Editing a minibinder against a putative restriction endonuclease domain-containing protein

The target is a putative restriction endonuclease domain-containing protein from Pirellulales.

Target sequence: MSIVSQTVATPPVALVLPALELPPVRNEEPTRKRWTRAEYYRLAEQGWFLNQRVELIDGEIVQLSPPSPPHSFSSDEIRDIFQSLFGDEYWVRMQLPLSHGEYSQPEPDVSVVRGSRKDFQKAHPKSAVLVVEVSRTSLDYDTQTKPQLYAAMGVPEYWVLDLVHRQLIVHRQPLRDESNFGAGYGSVIVLNEEDSVAPLEKPTASITVGAVLPSQE

Starting binder: MPDDRRDWLLKLFKRQVRRFANRFKNKKGKIAEEDLEEMEKKLEKVIENLSKDGGKAAYELQFERSPGKDGEFIVRIRNGNQEKTLVFRLAR

Backbone model:
């Protein structure tokens, strides 16, 4: 036991302070709290997100739906294809975080990062060469908010696999600005399930969109 | 193309055009809502015309700045071998 660990002998500051020169009172509208990544981890360590899937997007803690069987199928098919295609010079990741600045930590369904997992033992990757979101109920979010974030992170290529319309939406040519959500992609390609695509990093590949979609029926 | 998928594609492309116009314009000033609505109507007509061949071909949307013309940008829309270019001028 430490007798002198943190004891302060002075009275509480509020009791002895001289009159402060406070700024004039202004009418202020309340703002939403932006959670930092540091605060986000403190909440997680305290169990606030137990049994919940969450991510941090521009200071907002966003709850994710549990993956459905079609979502899991497509994510795994994409992971398997990417594992073979990208090889040992890349780390193909499922539902693992990327970090961006002080206020964002997305957890994309699939991300491809140059290097090995040994390179990231002390910090999450800050970008990826390719990010994929498999989308059913969050399509507007995945095609509006997420492209802005991934473009601001400098991700050169972002895919949304749209399970509802059975299509692949490919974003390329990130356009960055001073804000995380003022960015976007200068190229958007919408592919049918009969079309094929190649990642920019692997231009000789041919991935048929239908091959990563679940069966109809 | 089914009507619901075409409607969704149009919604996506309208949002992308509006985002690009607003991003470009925020460096030069704001675009009037009437101009944005006119851009969206032109885009709608282009998509309608490109879809008449019953095409399941991929759709591409590409943004470019007009060379040498501040306050002007180009939207290229492709469907298979077809391409249409729209030129949009920002308010001065």
């Amino acid at each position: 036991m430490s007798i002198v660990s943190q004891t302060v002998a002075t009275p509480p500051v509020a009791l002895v302070l001289p009159a402060l020169e406070l700024p004039p009172v202004r009418n202020e509208e309340p703002t939403r709290k932006r959670w930092t990544r540091a605060e986000y981890y403190r909440l997680a360590e305290q169990g606030w997100f137990l049994n919940q899937r969450v991510e941090l997007i521009d200071g907002e803690i966003v709850q994710l739906s549990p993956p459905s069987p079609p979502h899991s199928f497509s994510s795994d098919e994409i992971r398997d294809i990417f594992q073979s295609l990208f090889g040992d010079e890349y780390w193909v990741r499922m539902q693992l975080p990327l970090s961006h600045g002080e206020y964002s930590q997305p957890e994309p369904d699939v991300s491809v990062v140059r290097g090995s997992r040994k390179d990231f033992q002390k910090a999450h990757p800050k970008s990826a060469v390719l990010v994929v979101e498999v989308s059913r109920t969050s399509l507007d979010y995945d095609t509006q908010t997420k492209p802005q974030l991934y473009a601001a992170m400098g991700v050169p290529e972002y895919w949304v696999l749209d399970l509802v319309h059975r299509q692949l939406i490919v974003h390329r040519q990130p356009l960055r600005d001073e804000s995380n959500f003022g960015a976007g992609y200068g190229s958007v390609i919408v592919l049918n399930e009969e079309d094929s695509v190649a990642p920019l990093e692997k231009p000789t590949a041919s991935i048929t969109v239908g091959a990563v979609l679940p069966s109809q029926e | 193309m089914p009507d619901d998928r075409r409607d969704w594609l149009l919604k996506l492309f309208k949002r992308q055009v509006r985002r690009f116009a607003n991003r470009f314009k925020n460096k030069k000033g704001k675009i009037a809502e009437e101009d944005l609505e006119e851009m969206e109507k032109k885009l709608e007509k282009v998509i309608e015309n490109l879809s008449k061949d019953g095409g399941k071909a991929a759709y591409e949307l590409q943004f470019e700045r007009s060379p040498g013309k501040d306050g002007e940008f180009i939207v290229r829309i492709r469907n298979g071998n077809q391409e249409k270019t729209l030129v949009f001028r920002l308010a001065r």

All structures and effects on binding here are computed predictions, not laboratory measurements.

What happens when the binder's leucine 12 goes to isoleucine, lysine 56 to glutamine and leucine 61 to histidine? Leu12 grazes the target around Ile169, while the backbones of Lys56 and Leu61 hydrogen-bond to target Asn192 and Val188. Predicted affinity is far lower, so the starting binder remains the parent sequence, the best design so far. The model finds no reliable placement, leaving the cause unclear.

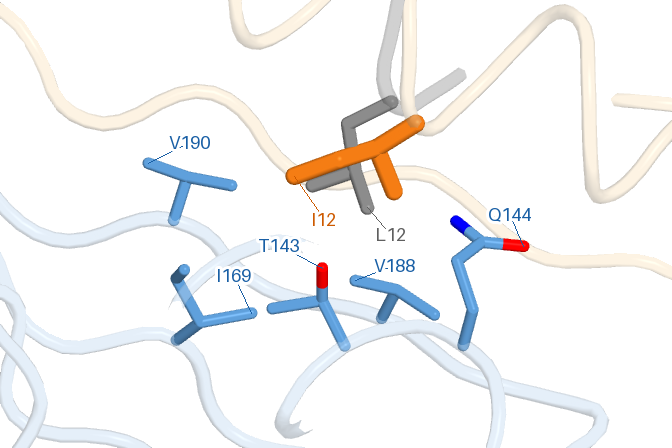
Leucine 12 (gray) to isoleucine (orange), overlaid on the parent's pose, with target Thr143, Ile169 and Val188 in blue. Each close-up shows one of several predicted models, with close polar atoms joined by dashes; the text counts only contacts that most of the models share.

How does the binder fare with leucine 9 to valine, arginine 19 to histidine and leucine 61 to tryptophan? The old residues meet target Val190, Gln148 and Val188, respectively. By the model, it is much less likely to bind. Its placement is uncertain, though tryptophan may be too bulky where the two proteins' strands pair.

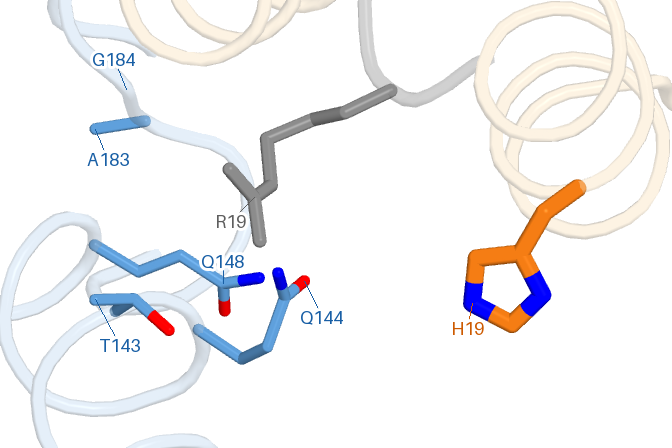
Arginine 19 to histidine, overlaid on the parent's pose, near target Gln144 and Gln148.

What about phenylalanine 13 to leucine, alanine 58 to phenylalanine and glutamate 60 to isoleucine? Phe13 rests on target Val190, Ala58 skims Leu191 and Asp195, and Glu60 lies against Ile189. These edits are predicted to diminish binding sharply. Phe58 reaches target Leu191, but the binder shifts, losing hydrogen bonds to target Asn192 and Gln173. The larger ring may force that move.

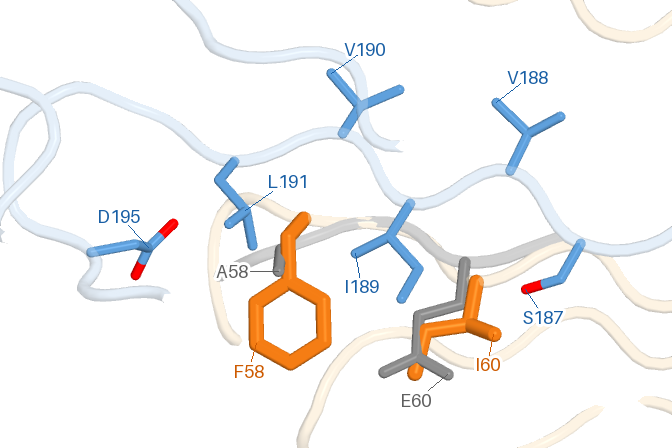
Alanine 58 to phenylalanine and glutamate 60 to isoleucine, with target Ile189 and Leu191.

What follows from alanine 58 to threonine, glutamine 62 to serine and phenylalanine 63 to glutamate? Ala58 sits near target Asp195, Gln62 hydrogen-bonds to Gln173, and Phe63 pairs with Gly186. Predicted affinity is about the same, and the parent sequence stays. Thr58 hydrogen-bonds to target Asp195 and Glu63 keeps the backbone pairing, but a shift costs some helix packing, perhaps offsetting the gains.

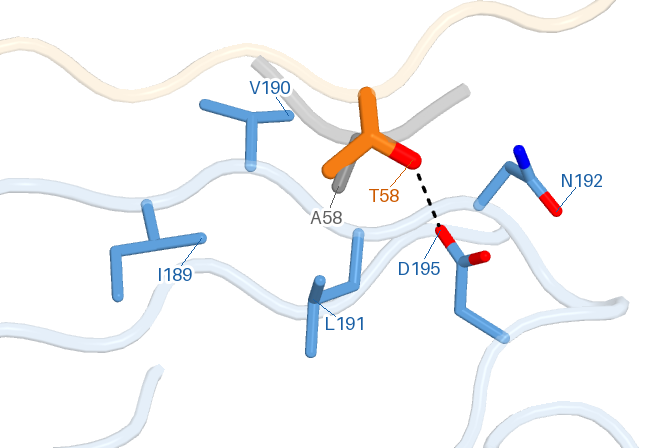
Alanine 58 to threonine, beside target Leu191 and Asp195.

What do lysine 11 to asparagine and phenylalanine 13 to leucine do in the first helix? Lys11 forms a salt bridge with target Asp140, and Phe13 touches Val190. Modelled binding hardly changes, and neither edit is kept. The binder shifts and neither new residue holds a contact, suggesting that both old contacts are dispensable.

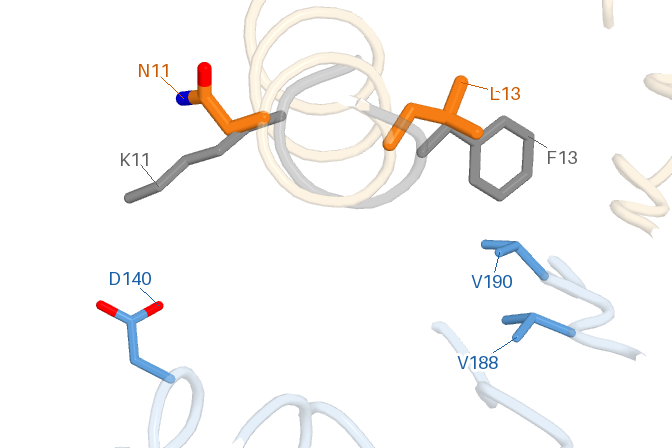
Lysine 11 to asparagine and phenylalanine 13 to leucine, with target Asp140 and Val190.

How do leucine 12 to threonine and tyrosine 59 to leucine compare? Leu12 brushes a largely nonpolar target patch, and Tyr59 pairs with the backbone of target Val190. Predicted affinity is lower. Leu59 keeps the pairing, Thr12 only grazes target Gln144, and Arg19 leaves target Gln148. Leucine may suit the patch better than a beta-branched residue, though neither edit is tested alone.

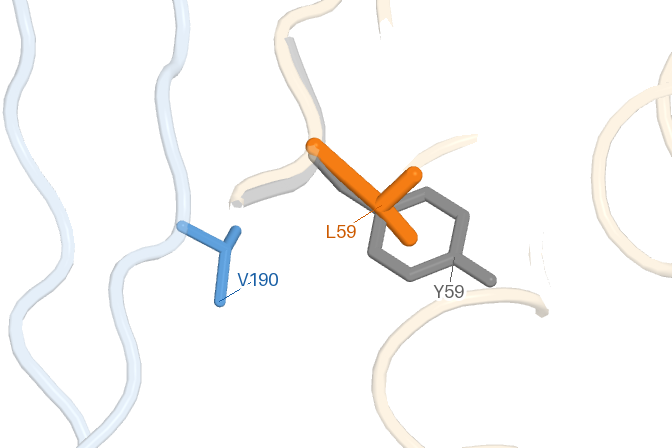
Tyrosine 59 to leucine, next to target Val190.

What comes of arginine 5 to lysine, leucine 9 to glutamate and lysine 11 to tyrosine? Arg5 hydrogen-bonds to target Gln167 and Asn192, Leu9 covers Val190, and Lys11 pairs with Asp140. Binding is far less likely, by the model. No dependable pose emerges, but a charged glutamate against nonpolar valine is a plausible cost.

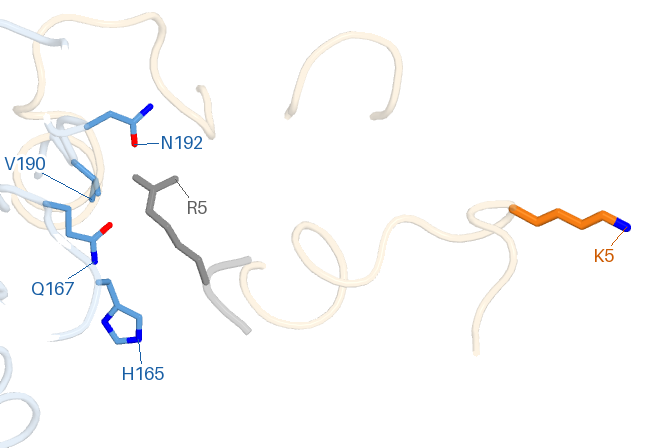
Arginine 5 to lysine, overlaid on the parent's pose, near target Gln167 and Asn192.

What if arginine 23 goes to leucine, lysine 56 to threonine and leucine 61 to asparagine? Their target partners are Leu175, Asn192 and Val188, respectively. Predicted affinity is much lower. Those contacts survive, but the binder moves and Gln62 loses target Gln173. The contacts explain little, although a polar side chain at 61 may fit poorly beside valine.

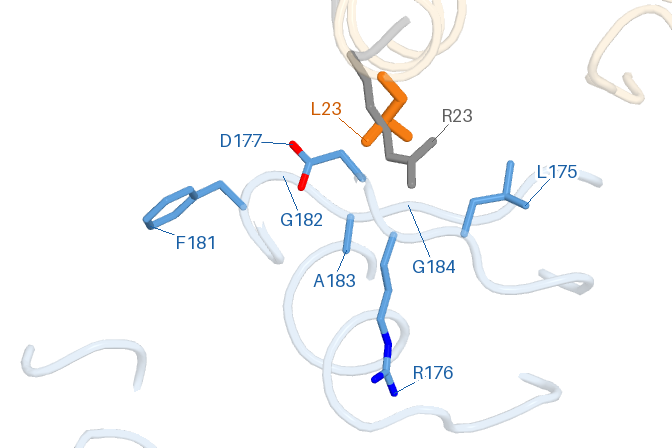
Arginine 23 to leucine, with target Leu175 and Asp177.

Where do arginine 15 to leucine, alanine 57 to methionine and leucine 61 to phenylalanine lead? Arg15 forms a salt bridge with target Asp140 and touches Gln144, Ala57 grazes Asn192, and Leu61 pairs with Val188. The set is predicted to diminish binding. Met57 and Phe61 keep the old contacts, while Leu15 cannot make the salt bridge, the likeliest loss.

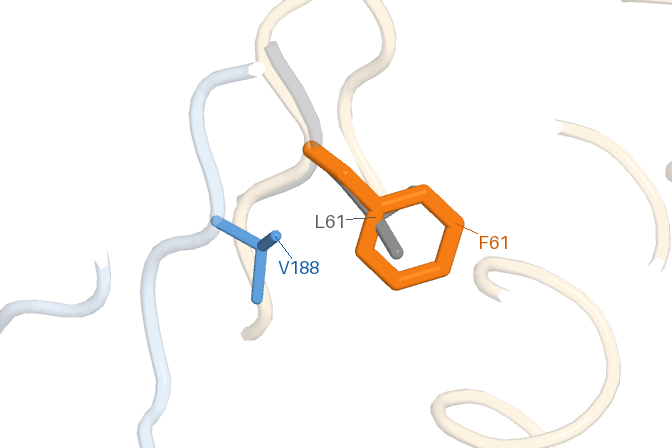
Leucine 61 to phenylalanine, beside target Val188.

And if leucine 61 to phenylalanine comes with arginine 5 to glutamine? In the parent sequence, Leu61 meets target Val188, and Arg5 reaches Gln167 and Asn192. Predicted affinity holds level, and the edits are not kept. Gln5 hydrogen-bonds to the backbone of target His165, and Phe61 adds packing against Val188. Phenylalanine seems tolerated, which further implicates the loss of Arg15 in the previous trial.

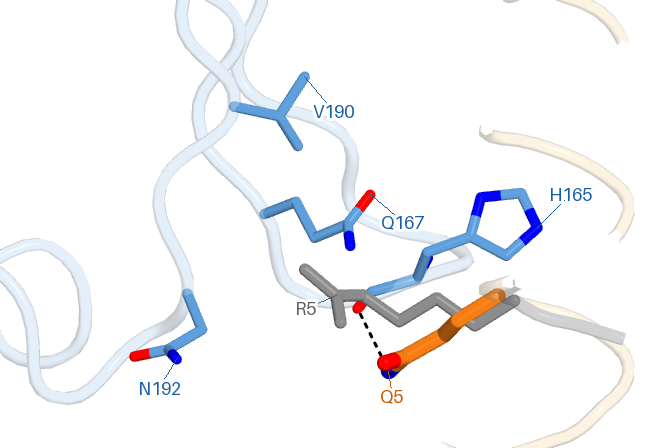
Arginine 5 to glutamine, with target His165, Gln167 and Asn192.

What is the effect of tryptophan 8 to glutamine, glutamine 16 to valine and isoleucine 47 to valine? Trp8 spans target Leu139, His165, Gln167 and Ile169, Gln16 touches Val188, and Ile47 in the second helix has no lasting contact. The model finds binding about as likely, so the parent sequence stands. Gln8 retains only target His165, and Val16 still meets Val188. The contacts do not explain why losing the ring costs so little.

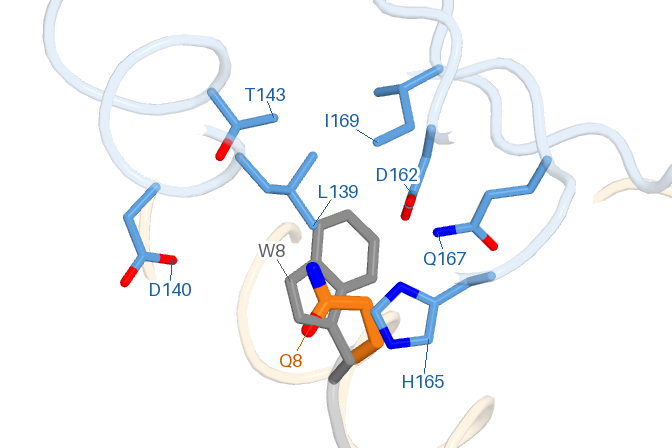
Tryptophan 8 to glutamine, among target Leu139, His165, Gln167 and Ile169.

How about arginine 5 to lysine, arginine 23 to isoleucine and valine 87 to threonine? Arg5 bonds to target Gln167 and Asn192, Arg23 leans on Leu175, and Val87 in the third strand has no stable partner. Predicted affinity is higher, and this becomes the parent sequence. Lys5 hydrogen-bonds to target Asn192 and the His165 backbone, Ile23 settles against Ala183, and binder Gln16 bonds to the backbone of target Tyr185. Isoleucine may suit this nonpolar spot, but no single edit can be credited.

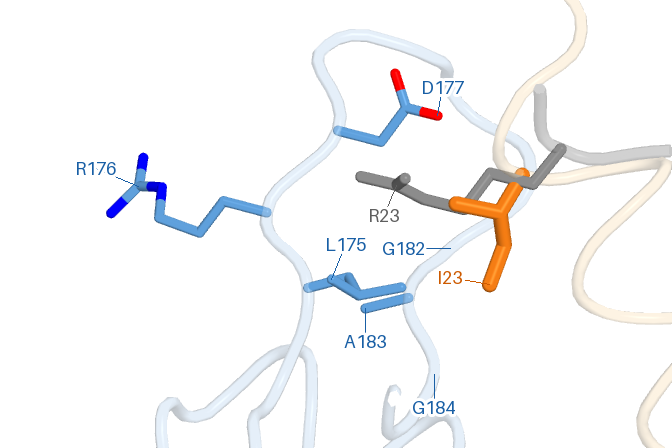
Arginine 23 to isoleucine, near target Leu175 and Ala183.

What happens with phenylalanine 20 to asparagine and lysine 27 to proline? Phe20 lies against target Leu175 and Gly186, while Lys27 sits in a loop without a regular contact. The pair is predicted to boost binding and joins the parent sequence. Asn20 takes over from Gln16 in bonding to the backbone of target Tyr185. Lys5 loses target Asn192, but Trp8 gains a hydrogen bond to target Asp162, as does Arg15 to Thr143 and Gln144. The small amide may seat the helix better, though Pro27 could help indirectly by stiffening its loop.

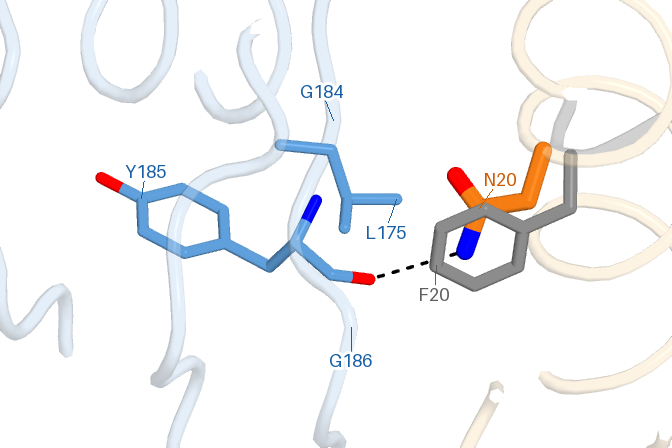
Phenylalanine 20 to asparagine, with target Leu175, Tyr185 and Gly186.

How do phenylalanine 24 to alanine, alanine 58 to lysine and glutamate 60 to tryptophan fare? Phe24 covers target Leu175, Ala58 skims Leu191, and Glu60 touches Ile189. By the model, this variant is less likely to bind. Lys58 presses on target Leu191 and Trp60 hydrogen-bonds to Ser187, but Ala24 loses Leu175, which may outweigh both gains.

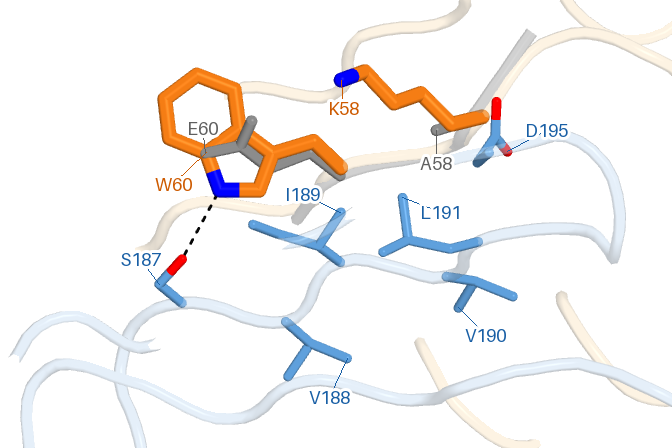
Alanine 58 to lysine and glutamate 60 to tryptophan, along target Ser187, Ile189 and Leu191.

What about phenylalanine 24 to isoleucine, glutamate 60 to tyrosine and leucine 61 to alanine? The old residues meet target Leu175, Ile189 and Val188, respectively. Predicted affinity is lower. Tyr60 and Ala61 keep their partners, but Ile24 does not. This again suggests a role for the Phe24 ring, although both trials also put an aromatic residue at 60.

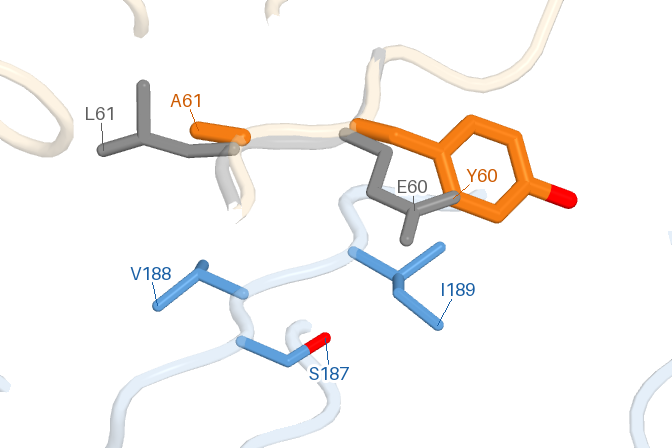
Glutamate 60 to tyrosine and leucine 61 to alanine, beside target Val188 and Ile189.

What do isoleucine 31 to leucine and glutamine 62 to threonine bring? Ile31, in a loop, has no persistent contact, while Gln62 now hydrogen-bonds to target Gln173, Ser187 and the Gly186 backbone. Predicted binding is essentially unchanged, and the edits are dropped. Thr62 only rests against target Ser187, but binder Glu60 gains a hydrogen bond to that serine, perhaps compensating.

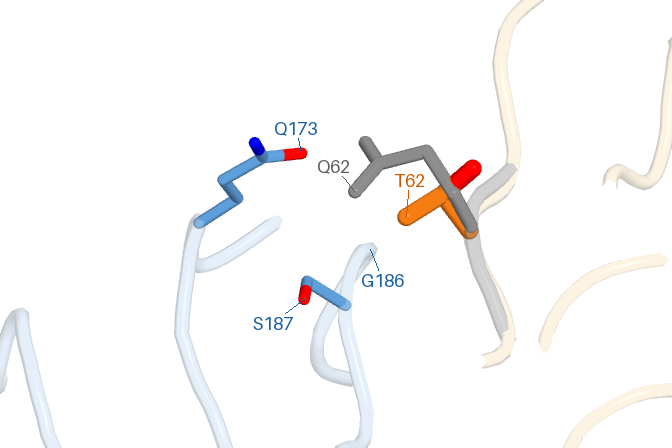
Glutamine 62 to threonine, with target Gln173, Gly186 and Ser187.

The best design overall carries the new residues Lys5, Asn20, Ile23, Pro27 and Thr87: MPDDKRDWLLKLFKRQVRRNANIFKNPKGKIAEEDLEEMEKKLEKVIENLSKDGGKAAYELQFERSPGKDGEFIVRIRNGNQEKTLTFRLAR

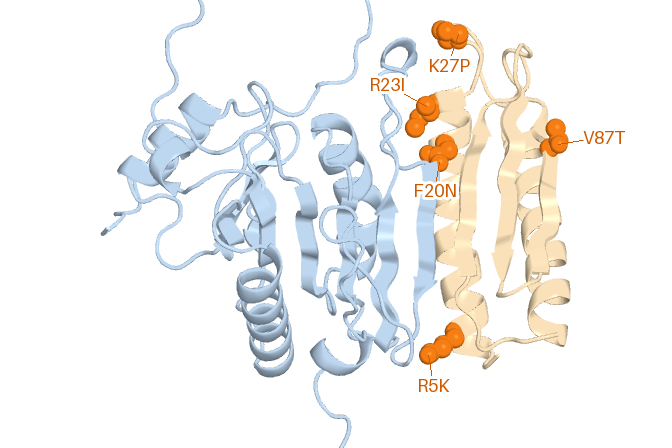
The final complex, with the target pale blue, the binder pale orange and the changed side chains as orange spheres.

The predictions favor a binder whose strand pairs through the backbone at 59, 61 and 63 with target Val190, Val188 and Gly186, with leucine or phenylalanine at 61. Along the binder's first helix, they favor leucines at 9 and 12 for target Val190 and Ile169, Arg15 for target Asp140, a small hydrogen-bonding residue at 20 for the target's Tyr185 backbone, and nonpolar Ile23 and Phe24 around target Leu175. Binder positions 5, 8, 11, 13 and 62 appear more forgiving.

Since the edits came in groups, the warnings are tentative. The predictions disfavor a charge at binder position 9, beta-branching at 12, losing Arg15 or Phe24, large hydrophobic residues at 60, and polar, tiny or very bulky side chains at 61.